The surface we are looking at belongs to the large subunit ribosomal protein L7A from Eubacteriales. It is a patch of strands flanked by helices and loops, including the N-terminal tail, and our binder, an antibody Fv, covers it with both its heavy and light chains.

Here is the target: MSGKLPNKKIVGAKQTLKALKQATAKIVYVAKDADKKVTQPIIDLCNEAKVELVIVESMQELGRLCGIDVGASAACILKD

And here is the starting antibody: VH: EVQLQESGPSLVKPSQTLSLTCSVTGDSNIFLIWSWIRKFPGNKLEYMGYILGEELTNYHPSLKSRISITRDTSKNQYYLQLNSVTTEDTATYYCARSNGEYWGQGTSVTVSS VL: DIVLTQSPATLSVTPGDSVSLSCRASQSVYSLLHWYQQKSHESPRLLIKYAKTLASGIPSRFSGSGSGTDFTLSINSVETEDFGMYFCQQIASSPPTFGGGTKLEIK

Structure prediction before any mutation:
């Protein structure tokens, strides 16, 4: 099993964008093969807010990192 | 702040295994992508692959059969192993962190008889 | 593989000139394109991330523009420390690929 993200995380594009707007996201993840309409606003806000952004190869990889049985288009680790 | 430094042999014979170490000082967050990149003579850059988390790896398709990227979190080190090298593997090797904001200084490796 | 074609291969200028360097992708990379500077005997240095975002610590004379397949790095009033190689990199498709570089040299 690849290393999983810590328990203090958010999974999902909508919730990740919300965490970014609330300034609670520490590291944000987006999948390369996700719909760009979904991921582009997240990428833009990460750049504006100077939040670390990691682009992972696929939604399946991000799902595995999040410990779920389905793919994920975005996720984040929350600030302490 | 994060600092990266590559180390390993500068000369390797054909058919041998090239083994390099990336030593990290500062924040060595395993939840970021840690990459190996090389620069060939003639200024051509090639992204070799990365590790994310404890063992999630992704490799350049042309290297997949002979590359391994691993880590030792207790030492804050990342490793590159490239098997069965040829003279075409002669390059400067860099380790880097995601977003490309931190690079090691590079280590020059020559593959020659 | 996505091919990035950089032009010109070499650009000879005098300090104070303003320049534009081109990177063209063989297919859309959206905004997932970075620009790096590499001087002799140094490691690459990130200048621009995600097509247009200035990286930390980079002077404002550097700027990036473009999306899709056509990208430009601009340097307003080149300074002597700016001479060296410039590379673009796409991270939209695997494997990530780099352009062949543009050498910025003193005239």
């Amino acid at each position: 099993m690849s290393g999983k993200l810590p328990n203090k995380k958010i999974v999902g594009a909508k919730q990740t964008l919300k965490a970014l707007k609330q300034a609670t996201a520490k590291i944000v993840y987006v999948a390369k093969d996700a719909d760009k309409k979904v991921t582009q606003p997240i990428i833009d806000l990460c750049n504006e807010a100077k939040v670390e952004l990691v682009i992972v190869e696929s939604m399946q990889e991000l799902g595995r990192l999040c410990g779920i049985d389905v793919g994920a288009s975005a996720a984040c680790i929350l600030k302490d | 702040e994060v600092q990266l430094q590559e180390s390993g042999p500068s000369l390797v014979k054909p058919s041998q295994t090239l083994s390099l170490t990336c030593s990290v000082t500062g924040d060595s967050n395993i939840f970021l992508i840690w990459s190996w990149i090389r620069k060939f003579p003639g200024n051509k850059l090639e992204y070799m692959g990365y590790i994310l988390g404890e063992e999630l790896t992704n490799y350049h398709p042309s290297l997949k059969s002979r590359i391994s990227i691993t880590r030792d979190t207790s030492k804050n080190q990342y490793y590159l192993q490239l098997n069965s090298v040829t003279t075409e593997d002669t390059a400067t090797y860099y380790c880097a962190r995601s977003n490309g904001e931190y690079w090691g200084q590079g280590t020059s490796v020559t593959v020659s008889s | 593989d996505i091919v990035l074609t950089q032009s010109p291969a070499t650009l000879s200028v005098t300090p104070g000139d303003s320049v534009s360097l081109s990177c063209r992708a063989s297919q859309s990379v959206y905004s997932l394109l970075h620009w790096y500077q590499q001087k002799s005997h140094e490691s690459p240095r990130l200048l621009i991330k995600y097509a247009k975002t200035l990286a930390s610590g980079i002077p404002s004379r550097f700027s990036g523009s473009g999306s899709g397949t056509d990208f430009t790095l601009s340097i307003n009033s080149v300074e002597t420390e700016d001479f060296g190689m410039y590379f673009c990199q796409q991270i939209a498709s695997s494997p990530p690929t780099f352009g062949g570089g543009t050498k910025l040299e003193i005239k």

Every structure and every verdict on binding here is computed, not measured. Numbering runs sequentially along each chain. Each candidate is built on the best design so far, which we call the template.

## Heavy 33 and 58

For heavy Ile33 to Lys with heavy Asn58 to Tyr, the model expects binding to rise. Lysine keeps isoleucine's contact with target Val54, and its amine adds a hydrogen bond to the backbone of target Ile55. Tyrosine, like the asparagine before it, rests against target Glu57, and heavy Tyr50 now hydrogen-bonds to that glutamate. We cannot divide the credit, and both replacements enter the template.

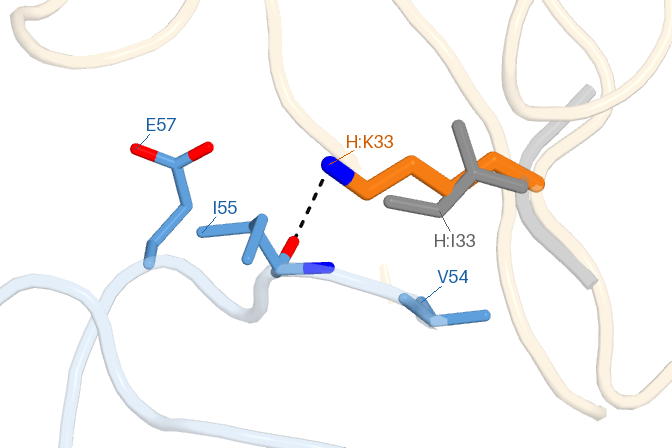
Heavy Ile33 to Lys near target Val54, Ile55 and Glu57, with the old side chain gray, the new one orange and the target's residues blue. The close-ups each come from a single predicted structure, whose polar contacts are dashed; a bond that most other predictions lack is treated as absent in the text.

## Light 50 and 93

Next, light Tyr50 to Ala with light Ser93 to Ala, and the prediction is much worse binding. The CDR-L2 tyrosine lies against target Asn47 and Leu53 and hydrogen-bonds to the Leu53 backbone, whereas alanine only grazes Asn47. Heavy Asn99 also loses its bond to that backbone. Light 93 hardly reaches target Lys32 in either form, so the missing ring is the likelier cause.

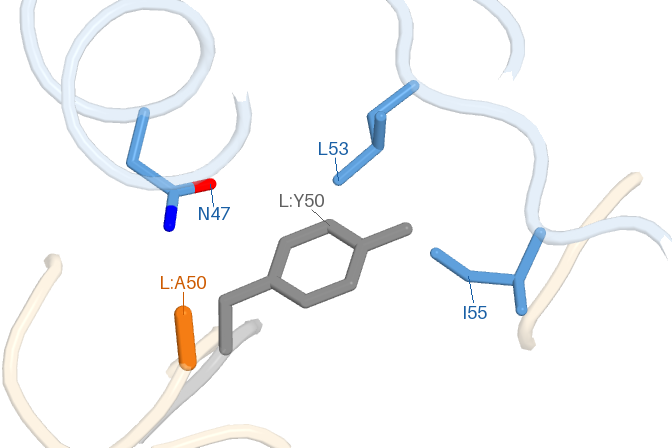
Light Tyr50 to Ala, with target Asn47, Leu53 and Ile55.

## Heavy 31 and 56

Predicted binding after heavy Phe31 to Asn and heavy Leu56 to Phe is weaker. In CDR-H1, Phe31 nestles against target Lys4, Leu5, Pro6 and Ile77. The smaller, polar asparagine keeps only Ile77 and a backbone hydrogen bond to target Tyr29, and light Tyr50 loses its bond to target Leu53. The new Phe56 retains target Glu61 and reaches Met1, but that apparently cannot compensate.

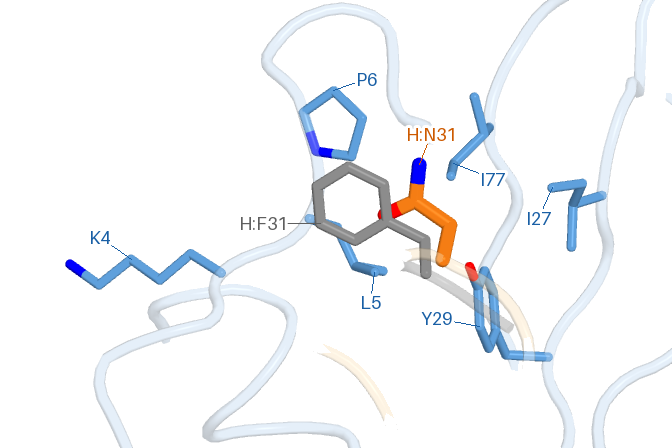
Heavy Phe31 to Asn among target Lys4, Leu5, Pro6, Ile27, Tyr29 and Ile77.

## Heavy 50 and light 54

With heavy Tyr50 to Phe and light Leu54 to Phe, one would expect a far weaker hold on the target. Removing the tyrosine hydroxyl removes the hydrogen bond to target Glu57, and a bare ring has little to offer a carboxylate. Light 54 also gives up a backbone bond to target Lys50, while light Ile91 gains one to target Lys32. Either replacement could be responsible.

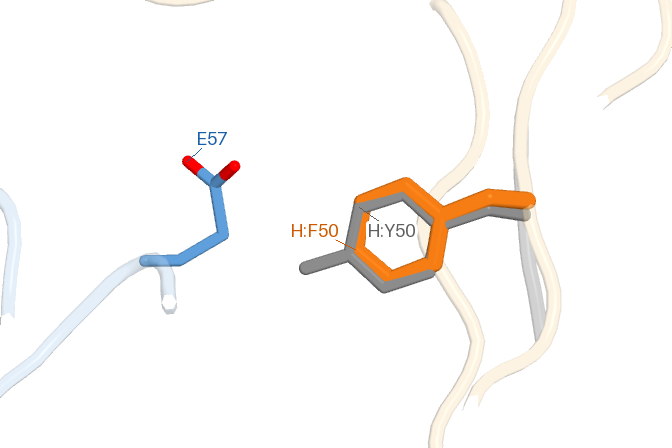
Heavy Tyr50 to Phe beside target Glu57.

## Heavy 58 and 97

Heavy Tyr58 to Lys with heavy Arg97 to Met seemingly has much lower affinity than the template, going by the model. Lys58 stays against target Glu57 and forms a salt bridge with Glu61. But neutral methionine cannot reproduce the CDR-H3 arginine's salt bridge with target Glu52. Heavy Tyr50 also lets go of Glu57, and light Ser94 of target Lys32. A new charge pair appears to be poor payment for that network.

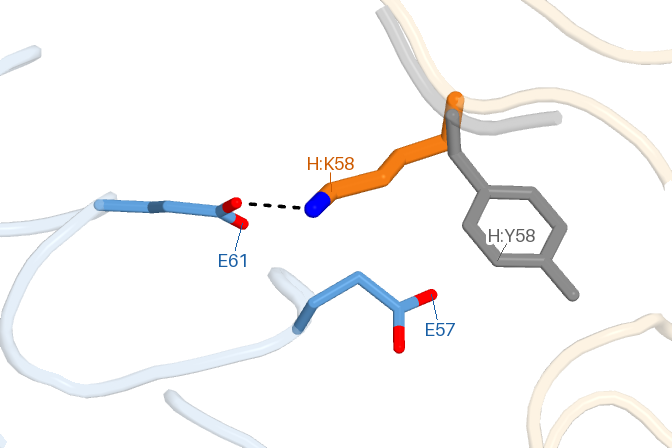
Heavy Tyr58 to Lys, with target Glu57 and Glu61.

## Heavy 31 and light 31

The candidate with heavy Phe31 to Gly and light Ser31 to Gly shows a computed loss in affinity. Heavy Gly31 keeps the backbone bond to target Tyr29, which needs no side chain, but all of the ring's packing goes. Light Gly31 lacks the hydroxyl that bonds to target Gln40. Heavy Glu55 and Leu56 pick up contacts with target Ser2 and Leu65, respectively, evidently too little to make up the difference.

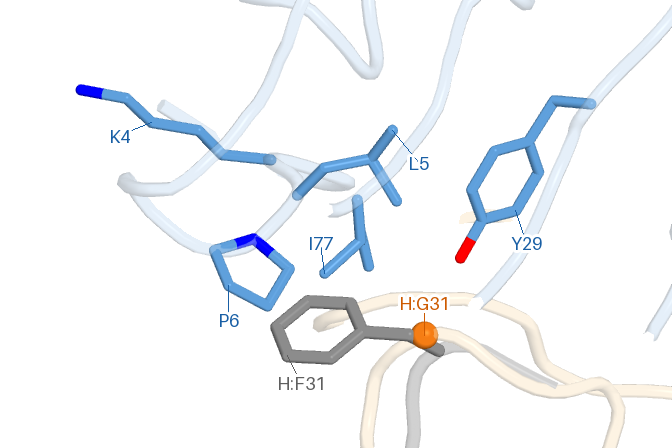
Heavy Phe31 to Gly, with target Lys4, Leu5, Pro6, Tyr29 and Ile77.

## Heavy 31 and 33

For heavy Phe31 to Tyr with heavy Lys33 to His, the model expects binding to hold about level. Tyrosine drops target Lys4 but still covers Leu5, Pro6 and Ile77. Histidine, like lysine, touches target Val54 and hydrogen-bonds to the Ile55 backbone. Each replacement seems to do its predecessor's job, and we keep the template as it is.

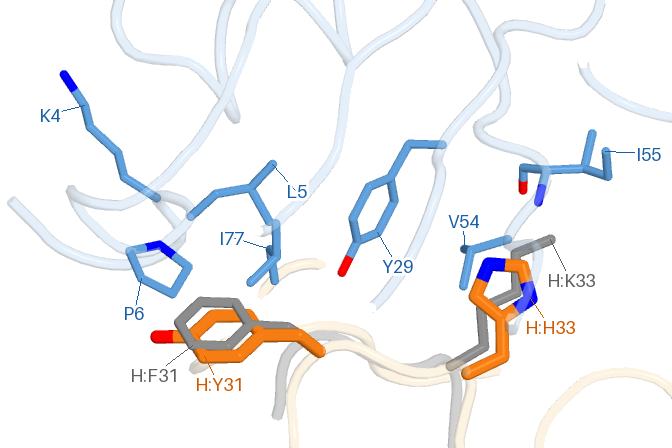
Heavy Phe31 to Tyr and heavy Lys33 to His, with target Lys4, Leu5, Pro6, Tyr29, Val54, Ile55 and Ile77.

## Heavy 31 and 50

Now heavy Phe31 to Asp with heavy Tyr50 to Arg, where the predicted call is far worse. The model cannot place this antibody reliably, so we have no new contacts to read. Aspartate would bring charge to a largely nonpolar patch, and arginine, though opposite in charge to target Glu57, may not fit the tyrosine's space. Both explanations are conjecture.

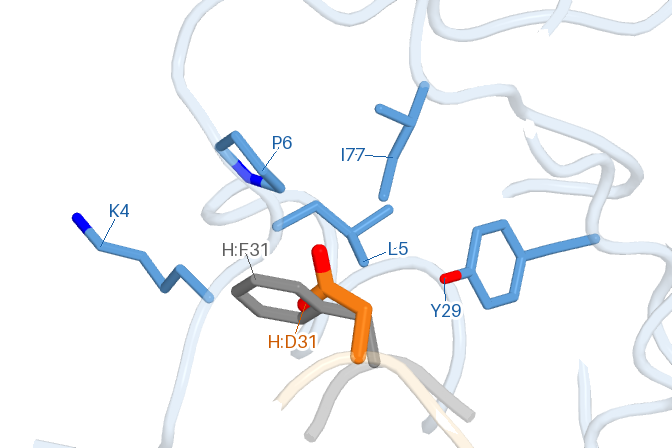
Heavy Phe31 to Asp, laid onto the template's pose, with target Lys4, Leu5, Pro6, Tyr29 and Ile77.

## Light 92 and 94

Modelled binding after light Ala92 to Tyr and light Ser94 to Tyr is much weaker. In CDR-L3, Tyr92 reaches target Lys32 and Lys36, where alanine does little. But Ser94 hydrogen-bonds to both Lys32 and target Glu57, and Tyr94 merely leans on Glu57. Heavy Tyr50 and Tyr58 lose that glutamate too, which suggests the added bulk disrupts a site shared by both chains.

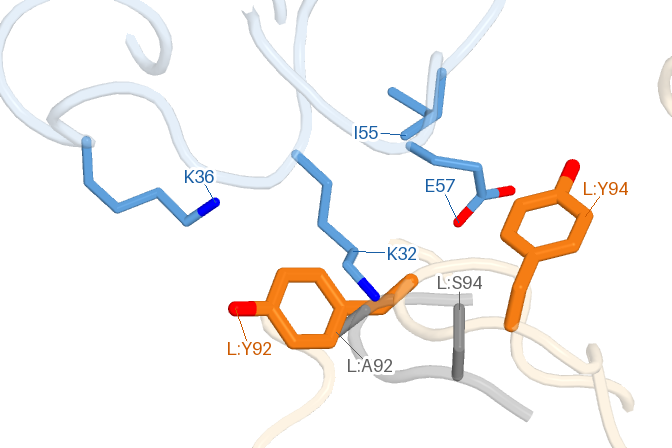
Light Ser94 to Tyr and light Ala92 to Tyr, with target Lys32, Lys36, Ile55 and Glu57.

## Heavy 33 and light 94

One would expect heavy Lys33 to Arg, together with light Ser94 to Tyr, to bind far more weakly than the template. No trustworthy pose emerges. Both side chains grow at positions that make hydrogen bonds, heavy 33 to the target's Ile55 backbone and light 94 to its Lys32 and Glu57. Tyr94 is shared with the previous candidate, making it a suspect, though arginine is not cleared.

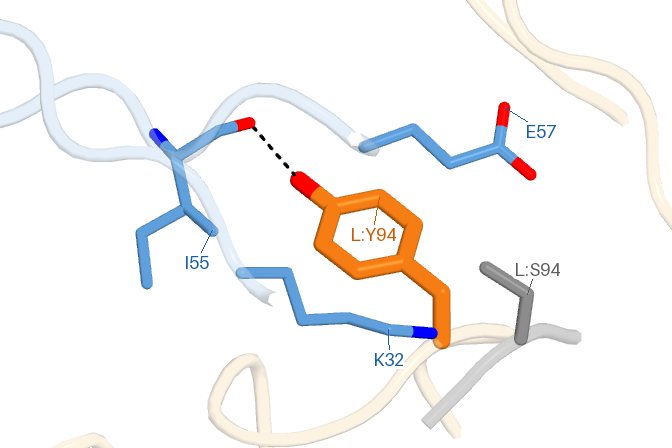
Light Ser94 to Tyr, with target Lys32, Ile55 and Glu57.

## Heavy 50 and light 30

With heavy Tyr50 to Thr and light Tyr30 to Ala, computed affinity appears lower. Threonine has a hydroxyl, but is probably too short to deliver it to target Glu57. In CDR-L1, alanine gives up the ring's contact with target Lys36. Neither new residue touches the target consistently.

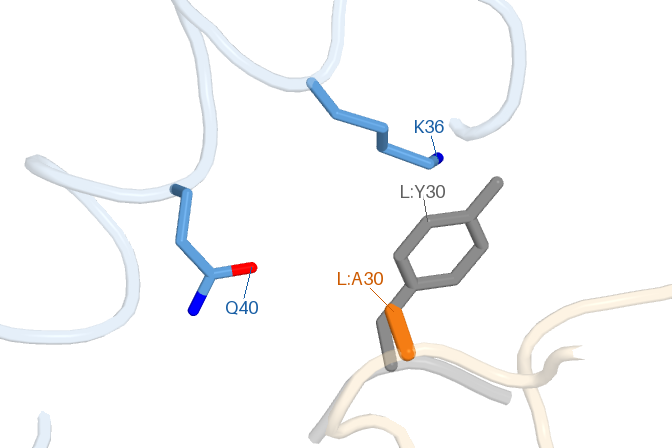
Light Tyr30 to Ala, with target Lys36 and Gln40.

## Heavy 50 and 56

Heavy Tyr50 to Phe, this time with heavy Leu56 to Val, gives a large predicted loss in affinity. Valine trades leucine's contact with target Glu61 for one with Leu65, and phenylalanine again only brushes target Glu57. Seeing the same steep drop with a different partner points toward the missing hydroxyl, although we never see that replacement alone.

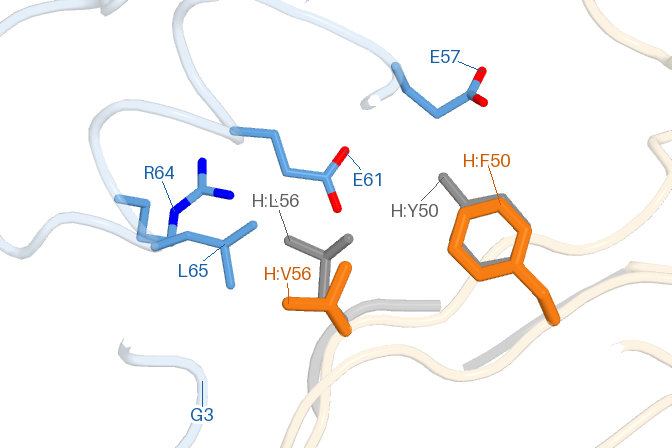
Heavy Leu56 to Val and heavy Tyr50 to Phe, with target Gly3, Glu57, Glu61, Arg64 and Leu65.

## Heavy 99 and light 30

For heavy Asn99 to Gln with light Tyr30 to Lys, the model expects binding to fall. The longer glutamine keeps the hydrogen bond to the target's Leu53 backbone but loses the one to Glu52. Light Lys30 still touches target Lys36, but now sets a positive charge beside another. Either change could contribute.

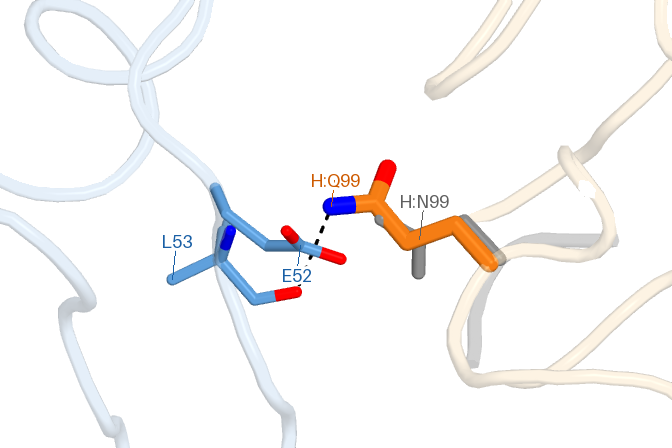
Heavy Asn99 to Gln, with target Glu52 and Leu53.

## Heavy 53 and 99

For heavy Gly53 to Leu with heavy Asn99 to Thr, the computed call is better. Where glycine makes no lasting contact, leucine extends CDR-H2 onto target Gly3 and Lys4. Heavy Leu56 gains target Leu65, and light Tyr50 gains target Ile43 while losing its bond to Leu53. Heavy Phe31 slips off target Leu5.

Threonine, meanwhile, gives up the asparagine's bonds to target Glu52 and Leu53, so those are apparently dispensable here. The added packing plausibly outweighs the losses, though neither replacement is isolated. Both join the template.

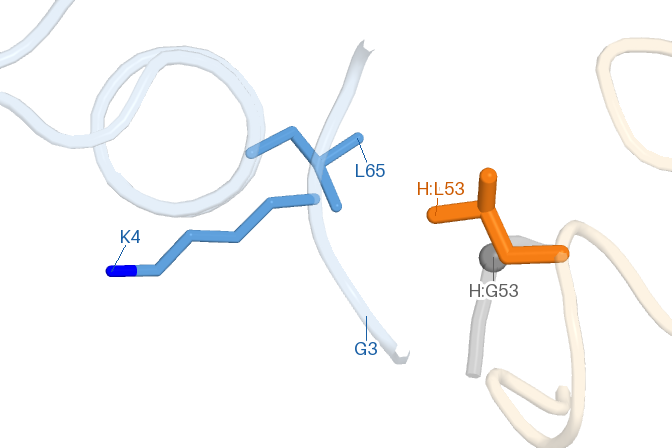
Heavy Gly53 to Leu, with target Gly3, Lys4 and Leu65.

## Heavy 54 and light 96

Predicted binding after heavy Glu54 to Tyr and light Pro96 to Asp is stronger. The glutamate touches target Ser2, and the broader tyrosine covers Met1 as well. Proline makes no persistent contact, whereas aspartate forms a salt bridge with target Lys32, which light Ser94 also engages. Both may help, and both are carried forward.

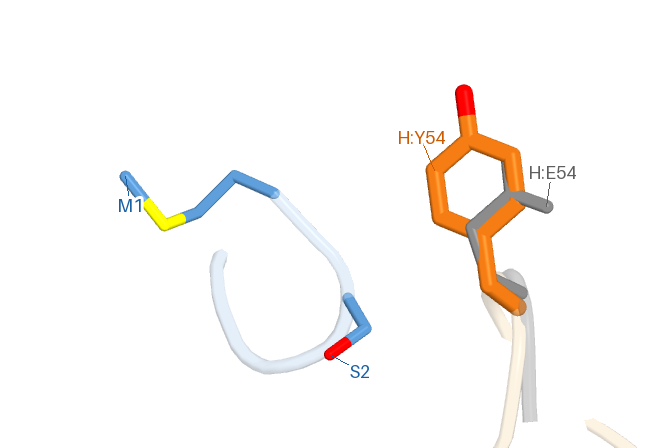
Heavy Glu54 to Tyr, with target Met1 and Ser2.

## What this target asks for

That last candidate is the best overall, predicted to bind far better than the start, with a confidently modelled interface. It carries heavy Lys33, Leu53, Tyr54, Tyr58 and Thr99, along with light Asp96.

Its sequence is: VH: EVQLQESGPSLVKPSQTLSLTCSVTGDSNIFLKWSWIRKFPGNKLEYMGYILLYELTYYHPSLKSRISITRDTSKNQYYLQLNSVTTEDTATYYCARSTGEYWGQGTSVTVSS VL: DIVLTQSPATLSVTPGDSVSLSCRASQSVYSLLHWYQQKSHESPRLLIKYAKTLASGIPSRFSGSGSGTDFTLSINSVETEDFGMYFCQQIASSPDTFGGGTKLEIK

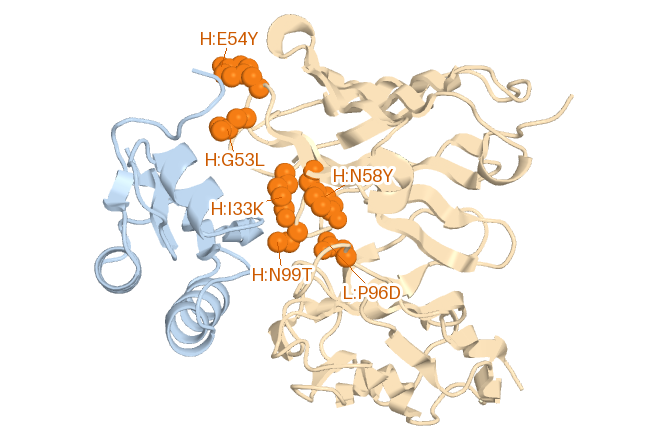
The final complex, with the target pale blue, the binder pale orange and the side chains that differ from the start as orange spheres.

Remembering that replacements came in pairs, the predictions favor a polar network around target Glu57 and Lys32: tyrosines at heavy 50 and 58, a small serine at light 94 and an aspartate at light 96. Along the target's strands, they favor lysine or histidine at heavy 33 to bond with the Ile55 backbone, and arginine at heavy 97 to pair with Glu52.

Around that, they favor broad packing. This means an aromatic ring at heavy 31 against target Pro6 and Ile77, leucine and tyrosine at heavy 53 and 54 over the target's tail, and leucine at heavy 56 against target Glu61 and Leu65. The light chain keeps Tyr50 against target Ile43, Asn47 and Leu53, Tyr30 against target Lys36, and Ser31 bonded to target Gln40.

They disfavor trading those rings for small or charged residues, removing the heavy Tyr50 hydroxyl, crowding light 94 and giving up the heavy Arg97 salt bridge. Heavy Glu101 still sits close to the like-charged target Glu52, and whether relieving that would help remains untested.